# Mutating an antibody against a bacterial Smr domain-containing protein

Target, a bacterial Smr domain-containing protein: MNNKTIEVDLHLGAFMRNTNGLSGEEMLAFSIERMKSVLEKAIADNCKEIRFIHGQGRGLLKNRVYEELQTYLNRGKIRRFEPSFFNEDIVVVSLV

Starting antibody Fv, with heavy (HC) and light (LC) chains each numbered sequentially: VH: QVQLQQSGPRLVRPSQTLSLTCAISGDSISASSSAWSWIRQSPSRGLEWLGRTYYLSRWLNDYAVSVKSRITVNPDTSRNQFTLQLNSVTPEDTALYYCARGYVGLDGFDIWGQGTLVTVSS VL: QSALTQPASVSGSPGQSITISCTGTSSNIGGYGSVSWYQQHPDKAPKVLLYEVNIRDSGVSSRFSGSKSGNTASLTISGLQAEDQADYHCSSTVDGQYYVFGGGTKLTVL

Co-folded model of the target and the binder:
Amino acid sequence: MNNKTIEVDLHLGAFMRNTNGLSGEEMLAFSIERMKSVLEKAIADNCKEIRFIHGQGRGLLKNRVYEELQTYLNRGKIRRFEPSFFNEDIVVVSLV
Amino acid sequence: QVQLQQSGPRLVRPSQTLSLTCAISGDSISASSSAWSWIRQSPSRGLEWLGRTYYLSRWLNDYAVSVKSRITVNPDTSRNQFTLQLNSVTPEDTALYYCARGYVGLDGFDIWGQGTLVTVSS
Amino acid sequence: QSALTQPASVSGSPGQSITISCTGTSSNIGGYGSVSWYQQHPDKAPKVLLYEVNIRDSGVSSRFSGSKSGNTASLTISGLQAEDQADYHCSSTVDGQYYVFGGGTKLTVL
Repeated sequence: MNNKTIEVDLHLGAFMRNTNGLSGEEMLAFSIERMKSVLEKAIADNCKEIRFIHGQGRGLLKNRVYEELQTYLNRGKIRRFEPSFFNEDIVVVSLV
Repeated sequence: QVQLQQSGPRLVRPSQTLSLTCAISGDSISASSSAWSWIRQSPSRGLEWLGRTYYLSRWLNDYAVSVKSRITVNPDTSRNQFTLQLNSVTPEDTALYYCARGYVGLDGFDIWGQGTLVTVSS
Repeated sequence: QSALTQPASVSGSPGQSITISCTGTSSNIGGYGSVSWYQQHPDKAPKVLLYEVNIRDSGVSSRFSGSKSGNTASLTISGLQAEDQADYHCSSTVDGQYYVFGGGTKLTVL
């Protein structure tokens, strides 16, 4: 069981350099799958909290992240999520 | 619990195609977060990642540069399995072959098949 | 010739701490590359210990920890036990789409 706070950057430039022919929609989907992968492993490991850096931009990544987190909340897989009080580019997810 | 079961021939002649199958139980090959890889191991080169397939709005593949011209990894959704085809093999392709589950956009291979030793020789 | 460089062997006594290094380049570990570590006992498939540099997989002892600095990642095993005797492999992502491995390190517990 991991007890440390995990912070994950969802911007493609933070974990992936090149577009390799991916469309804008595919790049966004890649970021969302990264978020889901980390979140599912954190849930399975009984982590208390995880933080996702989504940035501001035009809000496309932020909106999709919030939509996915709402789905997790509705299914009872997370306890709550809220923007970070000190950094609006980060959403804080409470798992337990 | 997720398990990966490998099958395929153990002896392949030079210049022929090496074909292996990995059957998945306990998970769907179409799971949006999962990525399905082939990795081989030999005494001289250690572990080598060869390629993967995964679903992200469509089926996508990534292949190691060293084998890109010779490799194909295909999903088979009806049988919940995926395959490796490696063309034009030489004795340097002799290795213990593993299939493995990883994740889209994340590192770490957390489920491995049992391994298949494939020998390429006359 | 592995893309990532690991020492061929390391040894330690029960109860000690040891560190295994894994050195790459700016295109993998030194850049945006995520790092994983695997334990492999004889005649067994590798088992993931850590991913994302320092996150332990489910059920992995807190004696295993990871870090990276520059082009080098490190696996530290504290409180060494006889069962830790195994081969250890590092891996890194390249551009988020490809994977490279180290040559492996044989850990002997004396």

Every structure and outcome here is a computed prediction, and none has been confirmed by experiment.

## 1. HC L106H

Q: Would the HC L106H mutant be a stronger or a weaker candidate for binding the target?

A: Far weaker, by prediction. In CDR-H3, the leucine rests against the target's helical residues S37 and V38. With histidine, no reliable pose emerges, which suggests that a polar ring suits this spot poorly.

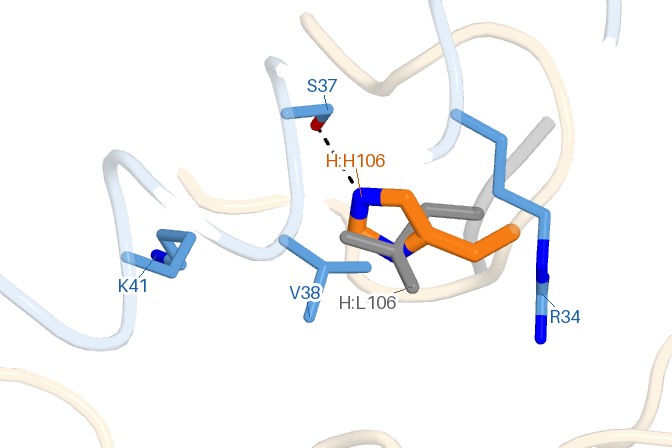
HC L106H, with the old side chain in gray, the new one in orange, and target R34, S37, V38 and K41 in blue. In every panel, a dashed line is a polar contact in that particular model; the text follows the consensus of the predictions, so the two can differ.

## 2. HC S32D

Q: Is complex formation favoured or disfavoured by HC S32D?

A: Favoured, as modelled, and this mutant becomes the reference, the best design so far. The CDR-H1 serine hydrogen-bonds to target E33 and K36. Aspartate instead forms a salt bridge with target R75 and lies against E40, despite their like charges.

The pose shifts too: HC Y103 reaches target E40 and the HC G105 backbone bonds to target S37, while HC Y54 leaves target F30. The gain may come from this resettling as a whole.

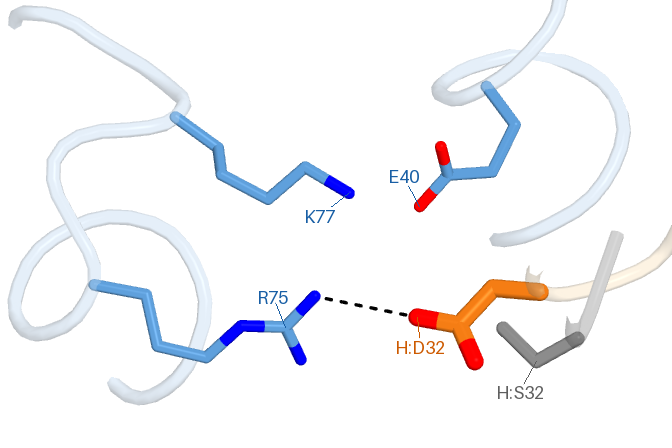
HC S32D near target E40, R75 and K77, with the old binder overlaid on the new pose.

## 3. LC D57S

Q: Good or bad for binding: LC D57S?

A: Bad, the prediction says. This CDR-L2 aspartate pairs with target K41, though it also sits near the negative D45. Serine hardly reaches either, and the pose shifts, pulling HC D32 away from target E40 and R75. The aspartate may help hold the binder's orientation.

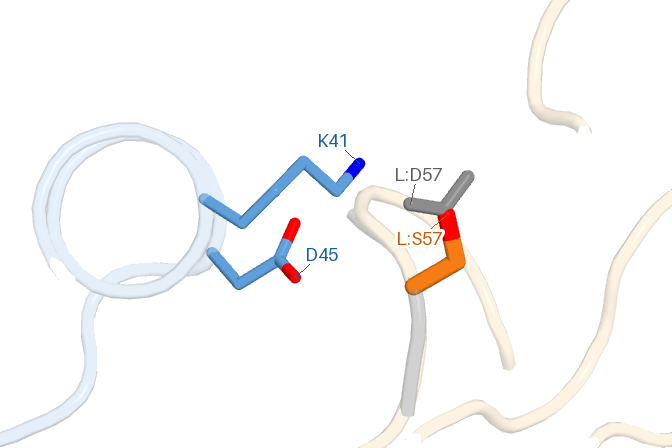
LC D57S near target K41 and D45, with the old binder overlaid on the new pose.

## 4. LC S58T

Q: Does LC S58T make a stronger or a weaker candidate?

A: Weaker, as computed. In CDR-L2, the serine touches target D45, and threonine makes a hydrogen bond to it. That looks like a gain, so the contacts do not explain the result.

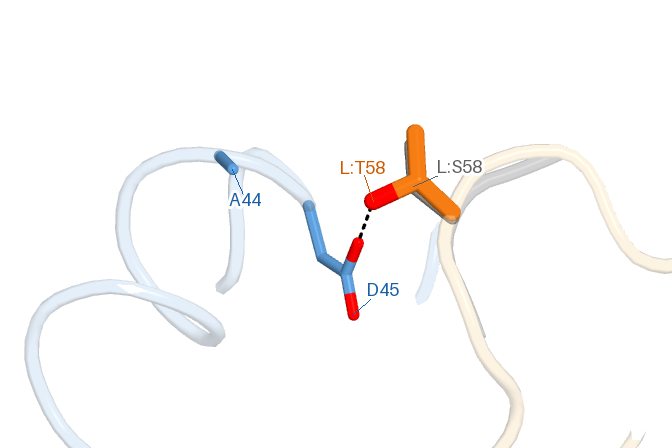
LC S58T near target A44 and D45, with the old binder overlaid on the new pose.

## 5. LC D57E

Q: Does LC D57E favour or disfavour the complex?

A: It is predicted to disfavour it. Glutamate keeps the salt bridge to target K41 and escapes D45, yet the pose shifts and HC D32 again loses target E40 and R75. Charge alone seems insufficient here, and aspartate's exact reach probably matters too.

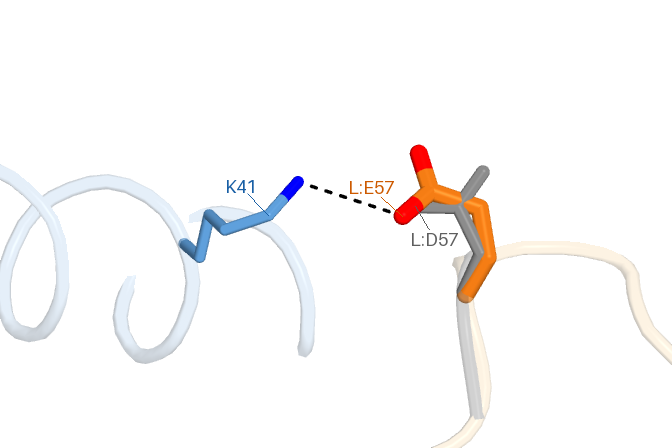
LC D57E near target K41, with the old binder overlaid on the new pose.

## 6. HC S33V

Q: Is HC S33V good or bad for binding?

A: Bad, as modelled. This CDR-H1 serine hydrogen-bonds to target E33 and touches S37. Valine contacts target K36 and S37 but has no hydroxyl to offer E33, and the pose moves. A small polar side chain appears to fit better.

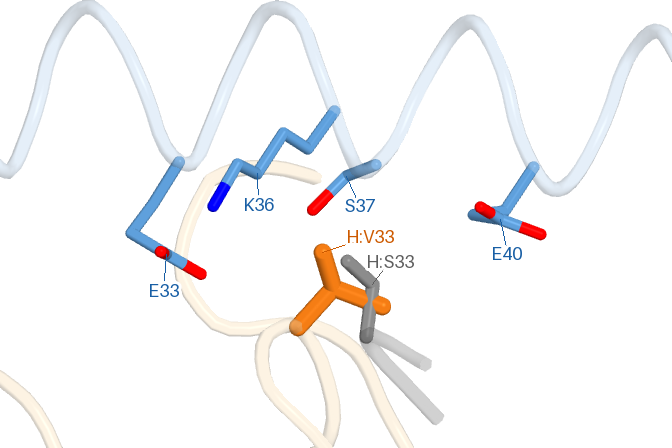
HC S33V beside target E33, K36, S37 and E40.

## 7. LC Y32V

Q: Would LC Y32V strengthen or weaken binding?

A: It is expected to weaken it. The CDR-L1 tyrosine lies along target G13 through R17, where a helix gives way to a loop. Valine keeps A14 through R17 but misses G13, so the ring's longer reach is probably useful.

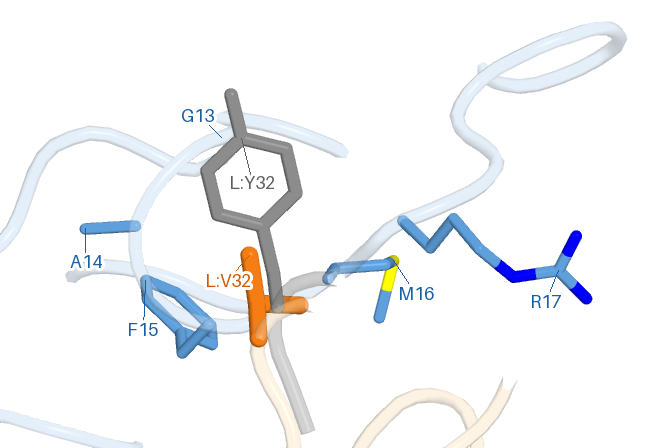
LC Y32V beside target G13, A14, F15, M16 and R17.

## 8. HC D110F

Q: Is complex formation favoured or disfavoured by HC D110F?

A: Favoured, by prediction, and the mutation joins the reference. The CDR-H3 aspartate forms a salt bridge with target K41 but sits close to D45. Phenylalanine rests against K41 with no charge to repel D45. Lysine has a long hydrocarbon stem, and covering it while relieving that repulsion plausibly outweighs the lost bridge.

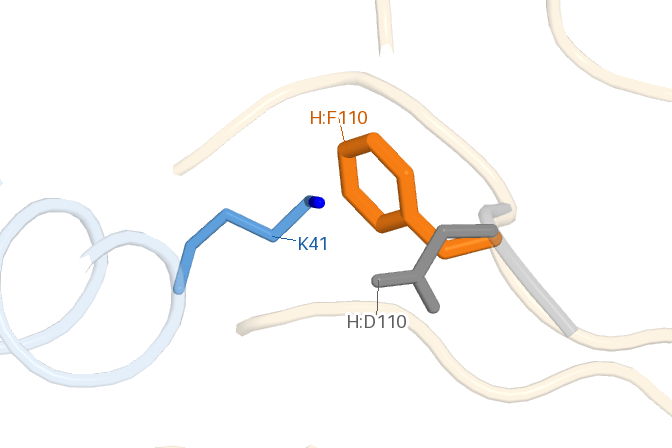
HC D110F beside target K41.

## 9. HC V104I

Q: Good or bad for binding: HC V104I?

A: Neither, as computed, so valine stays. Both side chains contact target E33 from CDR-H3, and isoleucine's extra carbon finds no new partner.

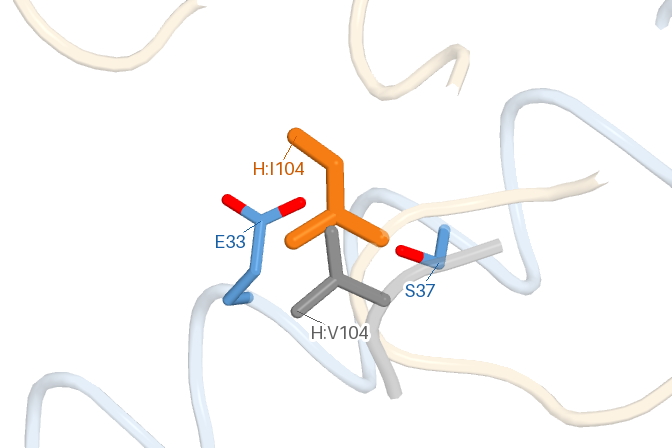
HC V104I beside target E33 and S37.

## 10. LC E52Y

Q: Would the LC E52Y mutant be a stronger or a weaker binder?

A: Weaker, the prediction says. The CDR-L2 glutamate forms a salt bridge with target R34. Tyrosine hydrogen-bonds to that arginine and leans on both it and target V8, but these neutral contacts apparently cannot replace the charge pair.

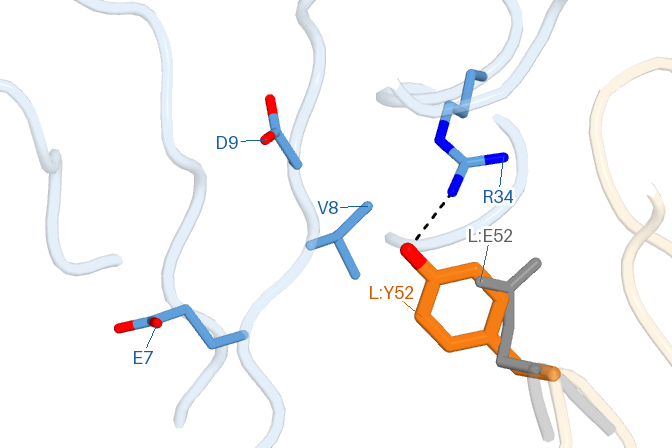
LC E52Y beside target E7, V8, D9 and R34.

## 11. HC L60Y

Q: Does HC L60Y favour or disfavour the complex?

A: Neither; predicted formation is about the same, and leucine stays. This CDR-H2 position makes no lasting contact with the target in either form, which likely explains the indifference.

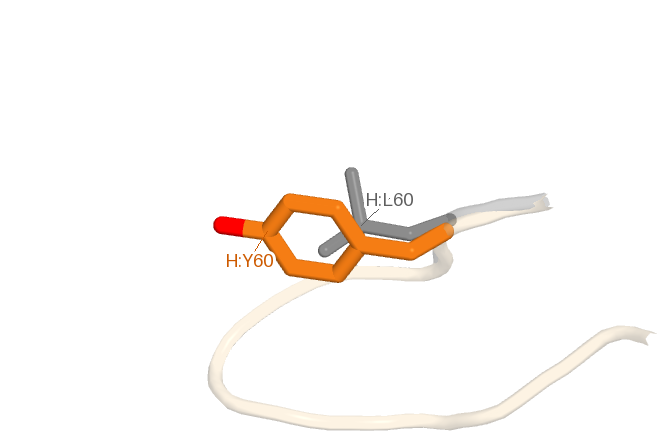
HC L60Y, with the old binder overlaid on the new pose and no target residue near enough to draw.

## 12. HC G105L

Q: Is HC G105L good or bad for binding?

A: Good, as modelled, and this mutant is the new reference. The CDR-H3 glycine offers only a backbone hydrogen bond to target S37. Leucine keeps it, adds another to R34, and settles against the target's F30, E33 and R34. Nearby, HC S33 gains contact with target K36. The leucine seems to fill unused space beside an aromatic ring and the stems of charged side chains.

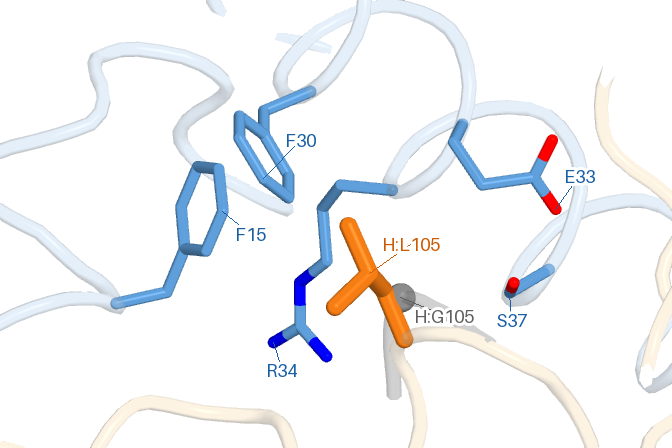
HC G105L beside target F15, F30, E33, R34 and S37.

## 13. HC D32Q

Q: Does HC D32Q make a stronger or a weaker candidate?

A: Neither; it is predicted to be roughly equivalent, so aspartate stays. In the current reference, aspartate forms salt bridges with target R75 and K77 while lying against E40. Glutamine keeps only the E40 contact. Either the bridges add little, or their loss is offset by removing the repulsion with E40.

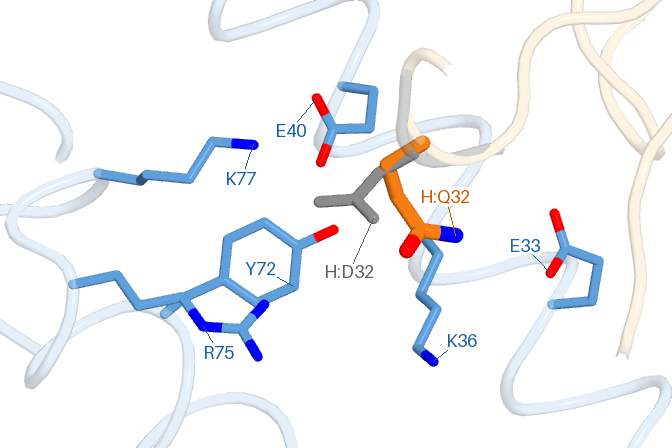
HC D32Q beside target E33, K36, E40, Y72, R75 and K77.

## 14. HC S33W

Q: Is complex formation favoured or disfavoured by HC S33W?

A: Strongly disfavoured, as computed. Tryptophan spreads over target E33, K36, S37 and E40 but gives up serine's hydrogen bond to E33. Although HC V104 gains a backbone bond to target S37, it loses touch with E33. HC L105 loses its own bond to target S37, and HC D32 its bridge to target R75. As with valine, the missing hydroxyl probably hurts, and here bulk seems to disturb the neighbours further.

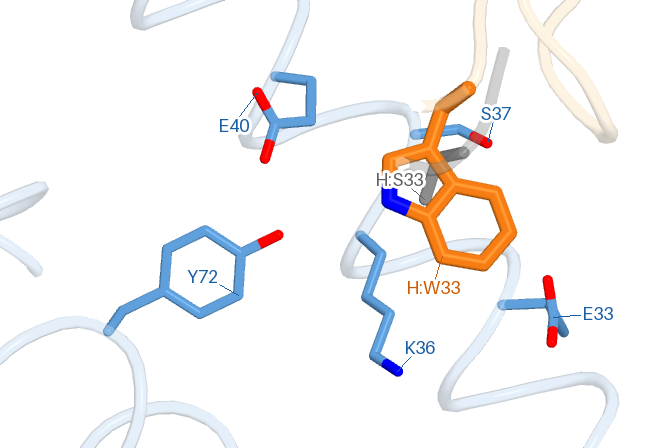
HC S33W beside target E33, K36, S37, E40 and Y72.

## 15. HC F110Y

Q: Good or bad for binding: HC F110Y?

A: Neither, by prediction, so phenylalanine stays. Both rings lie against target K41, and the added hydroxyl appears to contribute little.

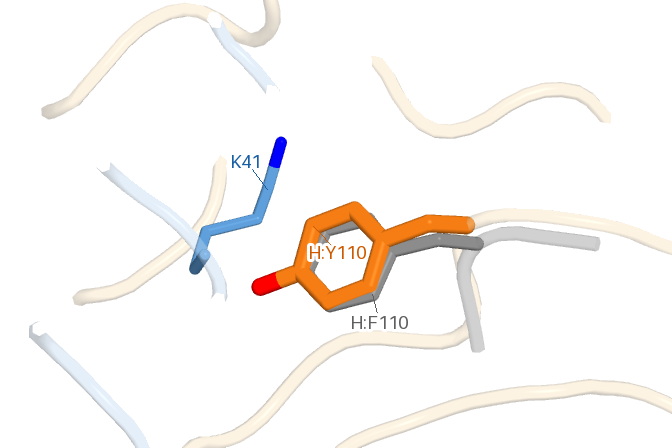
HC F110Y beside target K41.

## 16. HC L56H

Q: Would HC L56H strengthen or weaken binding?

A: Neither; modelled binding is about the same, and leucine stays. This CDR-H2 residue touches target E33. Histidine keeps that contact and adds a hydrogen bond, whose benefit may be cancelled by the cost of drawing polar groups out of water.

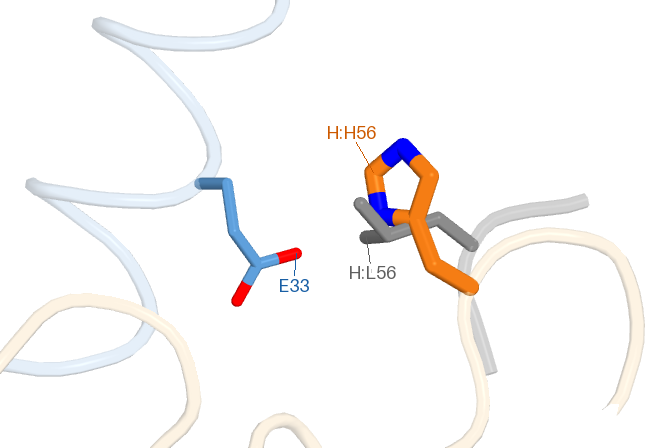
HC L56H beside target E33.

## 17. LC D57R

Q: Does LC D57R favour or disfavour the complex?

A: It is predicted to disfavour it. Reversing the charge removes the salt bridge to target K41, and arginine finds no stable partner, even with target D45 nearby. Together with serine and glutamate, this suggests that the position needs both aspartate's charge and its length.

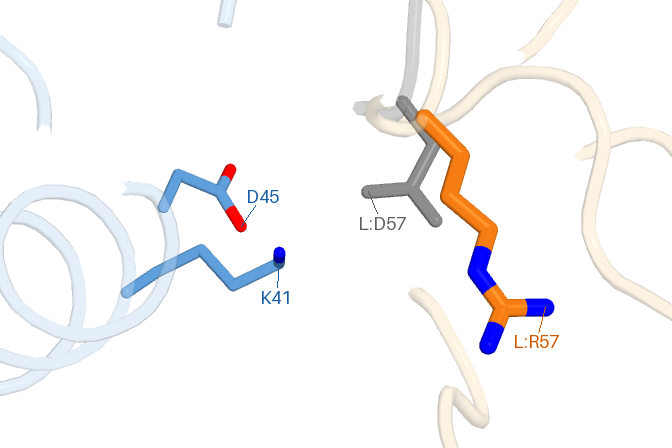
LC D57R beside target K41 and D45.

## What this target wants from a binder

The best design carries HC S32D + HC G105L + HC D110F. It is predicted to bind far better than the starting antibody, with a confidently modelled interface.

Final design: VH: QVQLQQSGPRLVRPSQTLSLTCAISGDSISADSSAWSWIRQSPSRGLEWLGRTYYLSRWLNDYAVSVKSRITVNPDTSRNQFTLQLNSVTPEDTALYYCARGYVLLDGFFIWGQGTLVTVSS VL: QSALTQPASVSGSPGQSITISCTGTSSNIGGYGSVSWYQQHPDKAPKVLLYEVNIRDSGVSSRFSGSKSGNTASLTISGLQAEDQADYHCSSTVDGQYYVFGGGTKLTVL

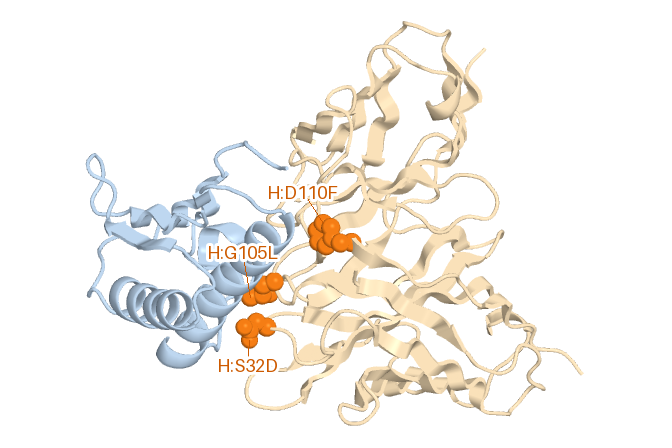
The final complex, with the target in pale blue, the binder in pale orange, and the side chains of HC S32D + HC G105L + HC D110F as orange spheres.

The predictions favour hydrophobic CDR-H3 side chains along the target's helical face from F30 to K41, even though that face is rich in charges. HC L105 covers target F30, E33 and R34, while HC L106 covers target S37, V38 and K41. An aromatic ring at HC 110, either phenylalanine or tyrosine, also lies against that lysine.

Around this core, they favour specific partners: a small hydroxyl at HC 33 for target E33, glutamate at LC 52 for target R34, and aspartate at LC 57 for target K41. Tyrosine at LC 32 spans target G13 to R17. There is more freedom at HC 32, where aspartate and glutamine do about equally well against target E40, and the swaps tried at HC 56, 60 and 104 change little.

The changes to avoid most, by prediction, are histidine at HC 106 and tryptophan at HC 33. Removing the HC S33 hydroxyl, shrinking LC Y32, replacing LC E52 or LC D57, and putting threonine at LC 58 are also disfavoured. An added contact or hydrogen bond is a poor guide on its own, so weigh it against what the mutation removes and how the neighbours respond.